A nanobody against an HdeA/HdeB family protein from Puniceibacterium

The surface this nanobody covered was mostly helical, with a loop and the end of the target chain at its margins. It offered small aliphatic side chains, two tryptophans and a scattering of polar and charged groups. All structures and binding outcomes described here were computed predictions, not experimental measurements.

Target sequence: MKFTMLTALAAFTLTASGALALGQKECDLQGGLVMQVVEARKSGADNGAAAQLVQAGLDGEAQKYGAIVPAVVDWVYTLPEAQLGTAVGDSWVEGCLKQ

Starting nanobody, 119 residues: QVQLVESGGGLVQAGGSLRLSCAASGSISGRNYWGWYRQAPGKQRELVAAINNDGRTYYADSVKGRFTISRDNAKNTVYLQMNSLKPGDTAVYYCNLLEPFPFAFPFYWGQGTQVTVSS

The predicted pose of the binder on its target:
Amino acid sequence: MKFTMLTALAAFTLTASGALALGQKECDLQGGLVMQVVEARKSGADNGAAAQLVQAGLDGEAQKYGAIVPAVVDWVYTLPEAQLGTAVGDSWVEGCLKQ
Amino acid sequence: QVQLVESGGGLVQAGGSLRLSCAASGSISGRNYWGWYRQAPGKQRELVAAINNDGRTYYADSVKGRFTISRDNAKNTVYLQMNSLKPGDTAVYYCNLLEPFPFAFPFYWGQGTQVTVSS
């Protein structure tokens, strides 16, 4: 029975073998960008204003993702208003990591 | 849904050129983002080039001046023209589409195409 716990190392190795297509750091950068779009929408911005606001606010390593901002805005603006919260960014990171 | 099919990879001598293509099957809006990423052995996938719906582009510093991204919206296709190839460009190249569909995660990847640059 104790040596069958060596197969539980598979759960640990699954965490370690969570080498993902894009990786945690890059997916987190995108998730943060997505949440900036969510916040812009919650503040009352329309699609164009949200895209400009978020693009102007990108700095550091997130700037390389500026090209995705218009498409992310269009997607976020399809979501039901009741769903606008931190779960949007979390779901993006989850989807990004699984790709 | 959307499927992406890459083509154009292969083996090439240093200094040579390749043109990658990626076509989307299915219906897309055209208000979207295309990206090319690459993943070398033992490394994380990295963004190489991107183009959005209004034609604005991004290039990684390591490829700027050598690679050109373009899109043909009538064919739902993105291209990566790779010139002056170096052994360090050896990687699997993945196309990426961000297509905003209602109520669906909008991020799509191709299966990848191998580019090998020999010295």

Numbering runs sequentially along each chain, not by an antibody scheme. At the start, the binder's CDR3 lay across target I68, A71, W75 and W92, while CDR1 and CDR2 supplied a salt bridge and a hydrogen bond. Framework residues touched the target too. Each candidate was made from the current lead, initially this design, and compared with it.

The first candidate, P100L, was far inferior by the score. Binder P100 in CDR3 had rested against target D74 and W75, but with leucine no reliable pose emerged. Proline restricts the backbone, so it may have held the loop in shape as well as making contact.

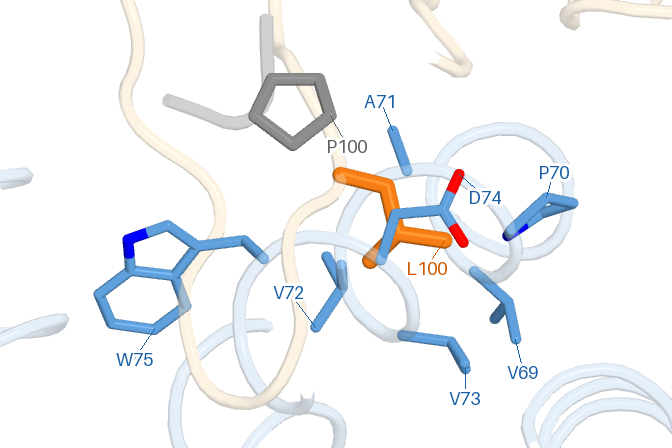
P100L overlaid on the earlier pose, with the old side chain gray, the new one orange and target residues, including D74 and W75, blue. Only one of the repeated predictions is pictured each time, with dashes for its possible hydrogen bonds; the discussion ignores those that don't recur across predictions.

R56W, in CDR2, was disfavored by the calculation. The arginine had hydrogen-bonded to target Q55, whereas tryptophan lay against target A67. The pose moved, and binder P102 lost contact with target T78. The new nonpolar contact apparently did not repay those losses.

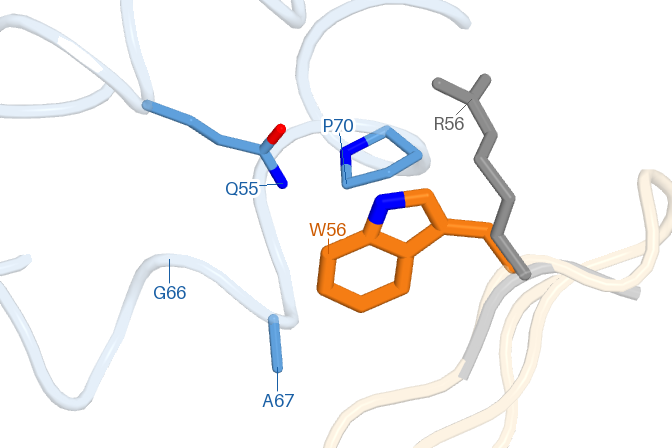
R56W in the new pose, with the old binder overlaid, near target Q55 and A67.

Next came R56I+L98V, which was much inferior by the score and had no dependable pose. It removed the group that bonded to target Q55 and shortened the CDR3 leucine that touched target I68, A71 and W92. Either loss could have been responsible.

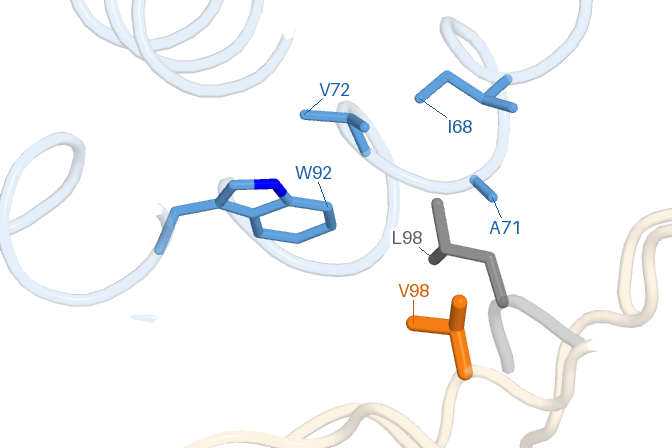
L98V beside target I68, A71, V72 and W92.

The calculation strongly disfavored Y33D+L98F, and could not place it with confidence. Binder Y33 in CDR1 had covered target A67 and I68, an unpromising setting for a charged aspartate. Phenylalanine might also have crowded the space that L98 filled, but the effects could not be separated.

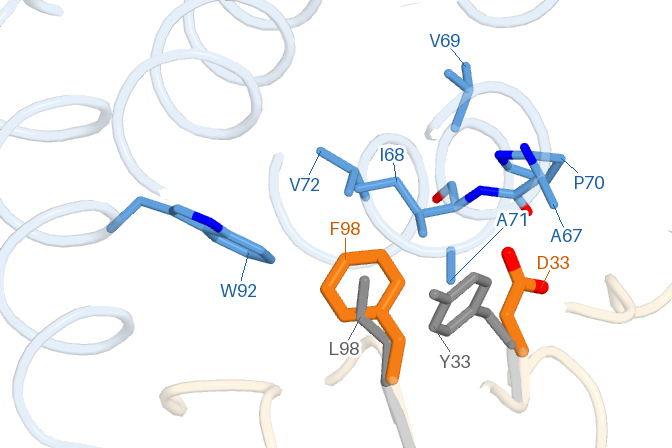
Y33D+L98F overlaid on the earlier pose, near target A67, I68, A71 and W92.

F101V came out level by the score and was not kept. This CDR3 phenylalanine had only grazed target W75 and T78, and the valine variant made a backbone hydrogen bond to W75. The large ring seemed dispensable.

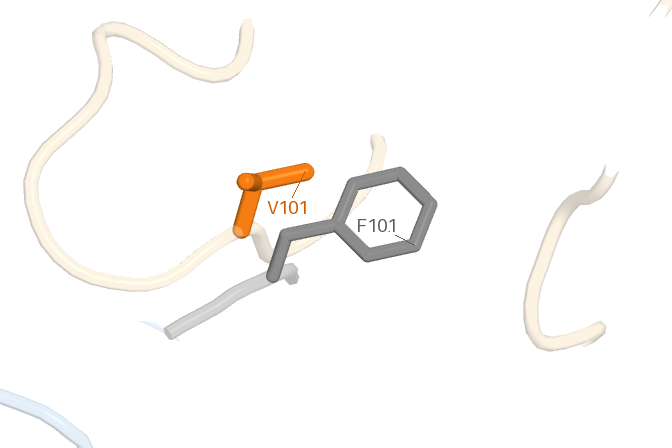
F101V, with no target residue near enough to be drawn.

R56M+F107L was heavily disfavored by the calculation, with no trustworthy pose. Methionine could not reproduce arginine's hydrogen bond to target Q55. In CDR3, leucine offered less flat surface than the ring that had met target Q30 and W92. Both were plausible costs.

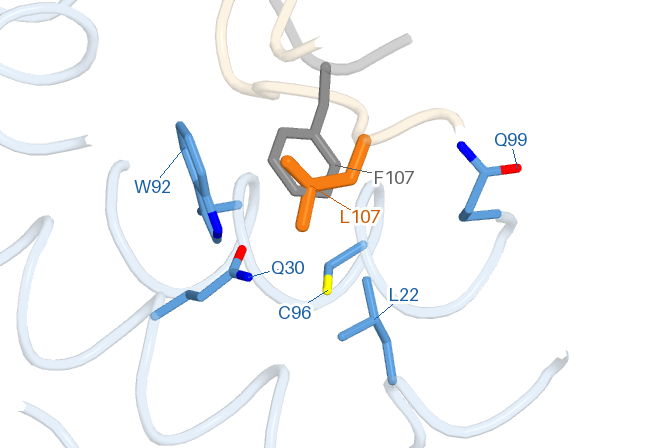
F107L near target Q30, W92, C96 and Q99.

By the score, Y33L+F103S was far inferior. It took the binder's aromatic rings away from target A67 and I68 on one side and target P80 on the other. No convincing pose remained to show which change mattered.

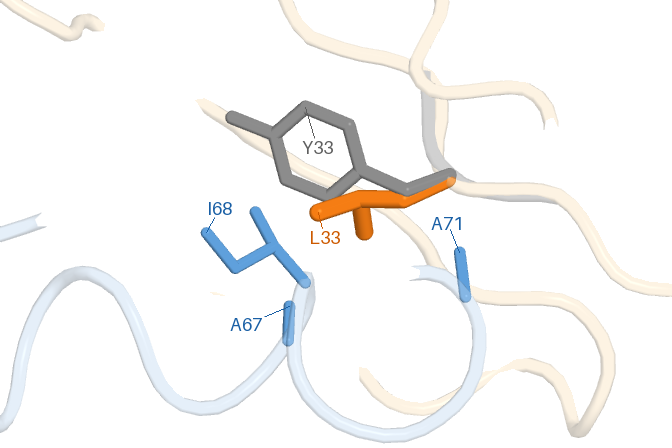
Y33L overlaid on the earlier pose, beside target A67, I68 and A71.

The CDR1 change N32D was disfavored by the calculation. Asparagine had just brushed target A71, and aspartate made no consistent contact. Binder Y58 gained a contact with target A67, while binder L47 lost one with target Y65. These small shifts did not clearly explain the result, though added negative charge in the region of target D74 may have contributed.

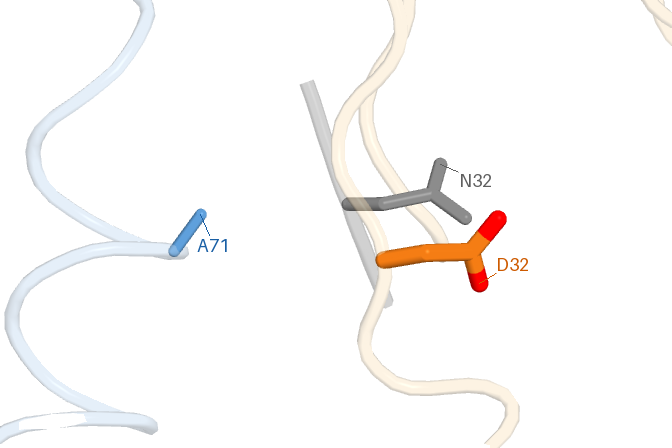
N32D near target A71.

L98Q+F107N proved greatly inferior by the score and yielded no reliable pose. Both original side chains had leaned on target W92. Polar amides need hydrogen-bond partners when buried, and this largely nonpolar patch probably offered too few.

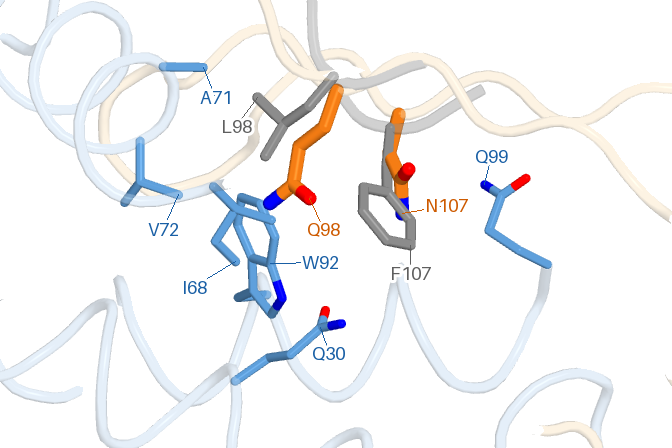
L98Q+F107N overlaid on the earlier pose, near target Q30, I68 and W92.

The calculation disfavored F105Y, in CDR3. Tyrosine kept the phenylalanine's contacts with target W92, G95 and C96 and added a hydrogen bond to the C96 backbone, but no longer touched target Q99. A new hydrogen bond need not be a gain, since the hydroxyl must give up water to form it.

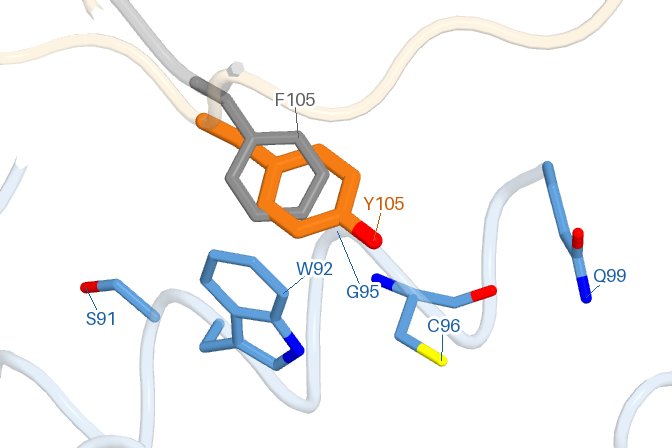
F105Y beside target W92, G95, C96 and Q99.

A50T+F107W was far inferior by the score, and its placement was uncertain. Binder A50 in CDR2 had sat at the edge of target A67, while F107 met target Q30 and W92. Both side chains grew, so crowding at either site was possible.

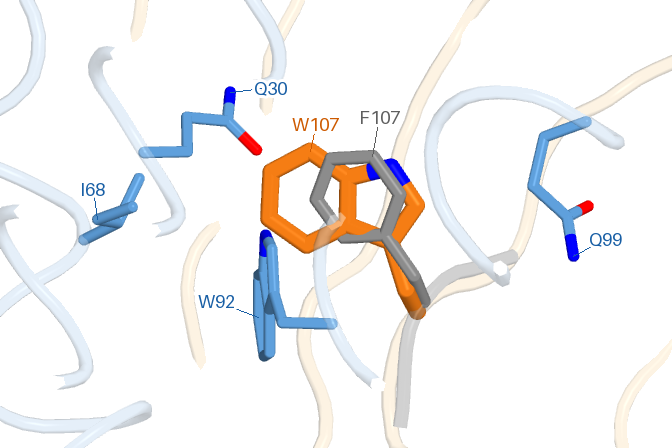
F107W overlaid on the earlier pose, near target Q30, I68, W92 and Q99.

L98G was strongly disfavored by the calculation and gave no dependable pose. Glycine removed the side chain that had spanned target I68, A71 and W92, and probably loosened the base of CDR3. As a lone change, it showed that this leucine mattered in its own right.

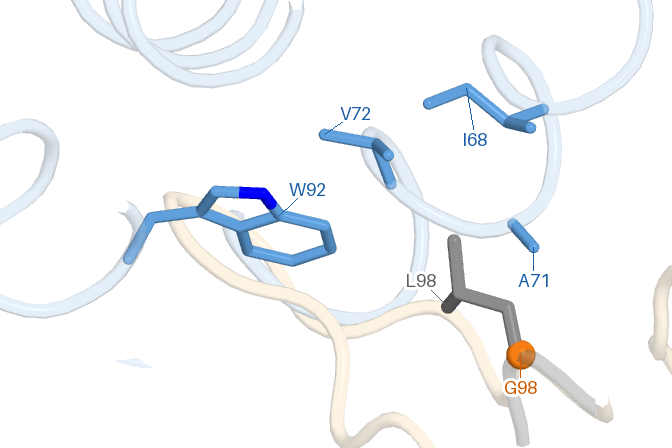
L98G overlaid on the earlier pose, beside target I68, A71 and W92.

F103G was superior by the score and became the current lead. The CDR3 phenylalanine had lain on target P80, whereas glycine only skimmed target T78. Lost contact alone would not explain a gain, but glycine may have let the loop turn more comfortably.

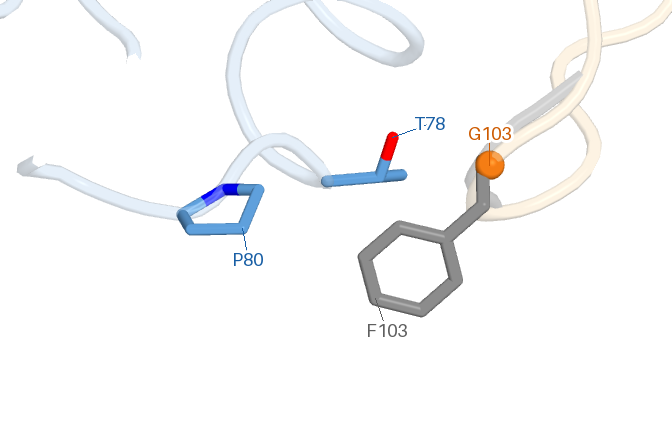
F103G near target T78 and P80.

Y58W+P106Y was favored by the calculation and was carried forward. In CDR2, tryptophan met target A67 where tyrosine had met target K64. In CDR3, Y106 had no lasting contact, although proline had touched target W75 and W92. The binder repositioned: its Y33 left target A67 and I68 and hydrogen-bonded to target D74, and its L98 lost target A71. Binder N52 reached target P70, and binder G103 formed a backbone hydrogen bond to target T78. The gain may have come from this overall refitting, and neither change could be credited alone.

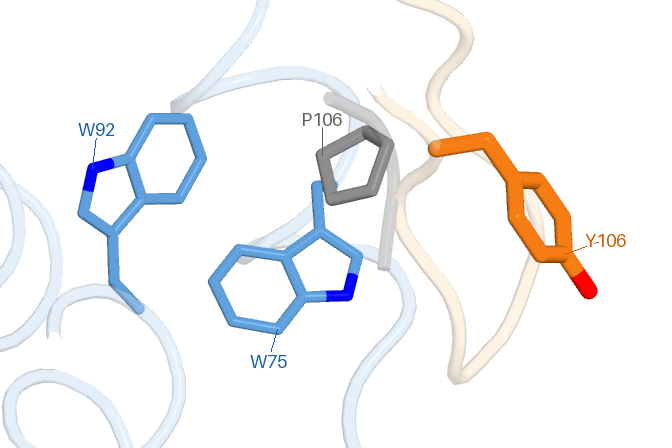
P106Y near target W75 and W92.

P100E+G103I was much inferior by the score, with no reliable pose. Glutamate put a negative charge where proline had met target D74 and W75, inviting repulsion from the aspartate. Branched isoleucine may also have strained the turn whose backbone bonded to target T78.

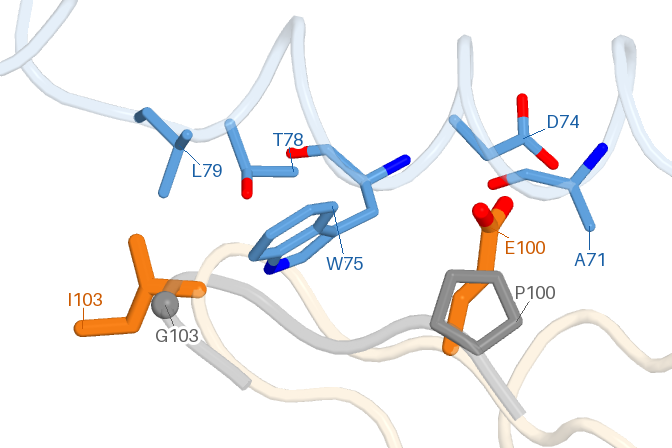
P100E+G103I overlaid on the earlier pose, near target D74, W75 and T78.

The calculation favored N52G+N53S, which became the current lead. In CDR2, N52 had rested on target P70, while G52 only brushed target A67. S53 lightly touched P70, where N53 had made no regular contact. As the pose shifted, binder Y33 gave up target P70, A71 and its bond to D74, and returned to A67 and I68. Binder L47 gained contact with target K64. Together, the smaller residues may have let this side of the nanobody settle against the helix.

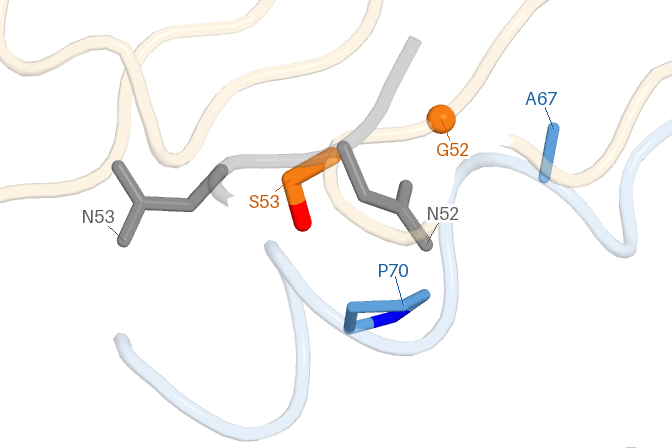
N52G+N53S beside target A67 and P70.

G103A+F107W was about equal by the score and was not adopted. Alanine preserved the backbone bond to target T78. Tryptophan covered target W92, G95, C96 and Q99, as F107 now did in the current lead. The pose moved, and binder W109 lost a hydrogen bond to target Q99. Tryptophan could therefore be accommodated at 107, at least in this background.

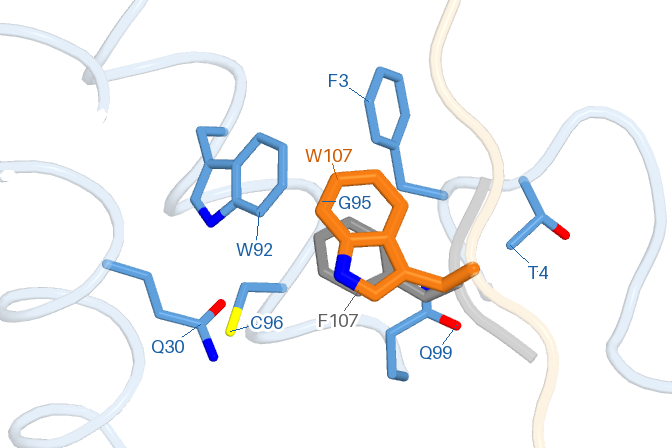
F107W near target W92, G95, C96 and Q99.

R31Y+Y106F was sharply disfavored by the calculation. Binder R31 in CDR1 had formed a salt bridge with target D74, which tyrosine hardly reached. In the shifted pose, F106 grazed target T4 and M5, where Y106 had had no stable partner. Losing the charge pair was a likely cost, though it was not isolated.

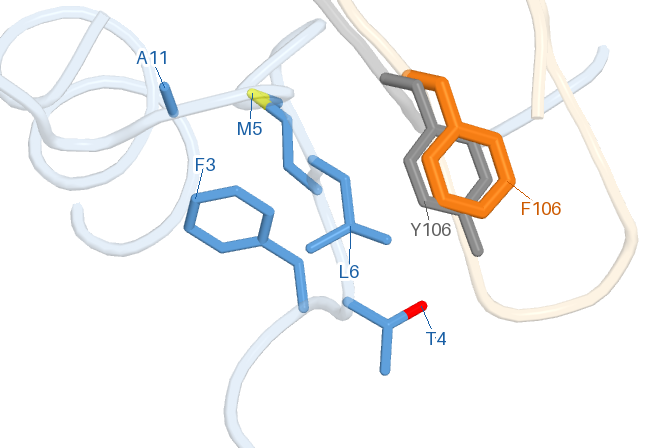
Y106F near target T4 and M5.

R31I+A104R was also far inferior by the score. Isoleucine lay against target A71 and D74 but could not pair with the aspartate's charge. In CDR3, R104 made a backbone hydrogen bond to target W75, which alanine had only lightly touched. Both candidates lacking R31 fared poorly, consistent with an important salt bridge, although each carried a second change.

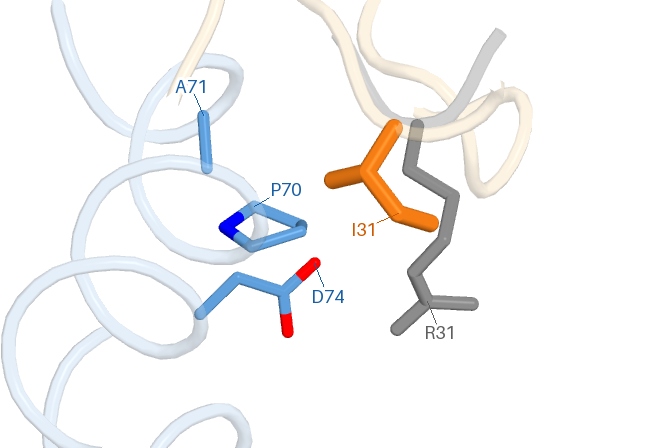
R31I beside target P70, A71 and D74.

The best design overall carried N52G+N53S+Y58W+F103G+P106Y. It was far superior to the start by the score, and its interface was predicted with confidence.

Final sequence: QVQLVESGGGLVQAGGSLRLSCAASGSISGRNYWGWYRQAPGKQRELVAAIGSDGRTWYADSVKGRFTISRDNAKNTVYLQMNSLKPGDTAVYYCNLLEPFPGAFYFYWGQGTQVTVSS

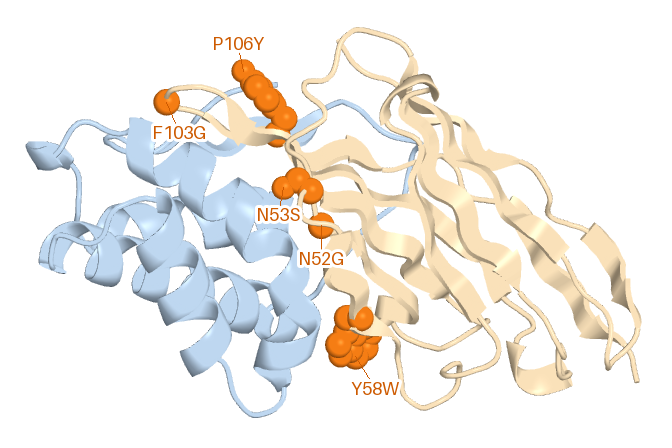
The whole final complex, with the target pale blue, the binder pale orange and side chains that differ from the start as orange spheres.

The predictions favored a binder that covered the target's nonpolar helical surface: leucine at binder 98 against target I68 and W92, proline at 100 against A71, D74 and W75, phenylalanine at 105 against W75 and W92, and an aromatic ring at 107 over W92, G95, C96 and Q99. Binder Y33 covered target A67 and I68. Around this core, they favored keeping arginine at binder 31 for target D74 and at 56 for target Q55. Framework Y37, R45, L47 and W109 extended the contact to target L22, A21, K64, Y65 and Q99.

The modelled gains came with glycine at binder 103, whose backbone ultimately bonded to target T78, with small residues at 52 and 53 together, and with W58 and Y106 as a pair. The predictions argued against stripping the side chain from 98, replacing P100 or adding a hydroxyl at 105. Less certainly, they also argued against burying polar groups beside target W92 or placing acidic ones near target D74.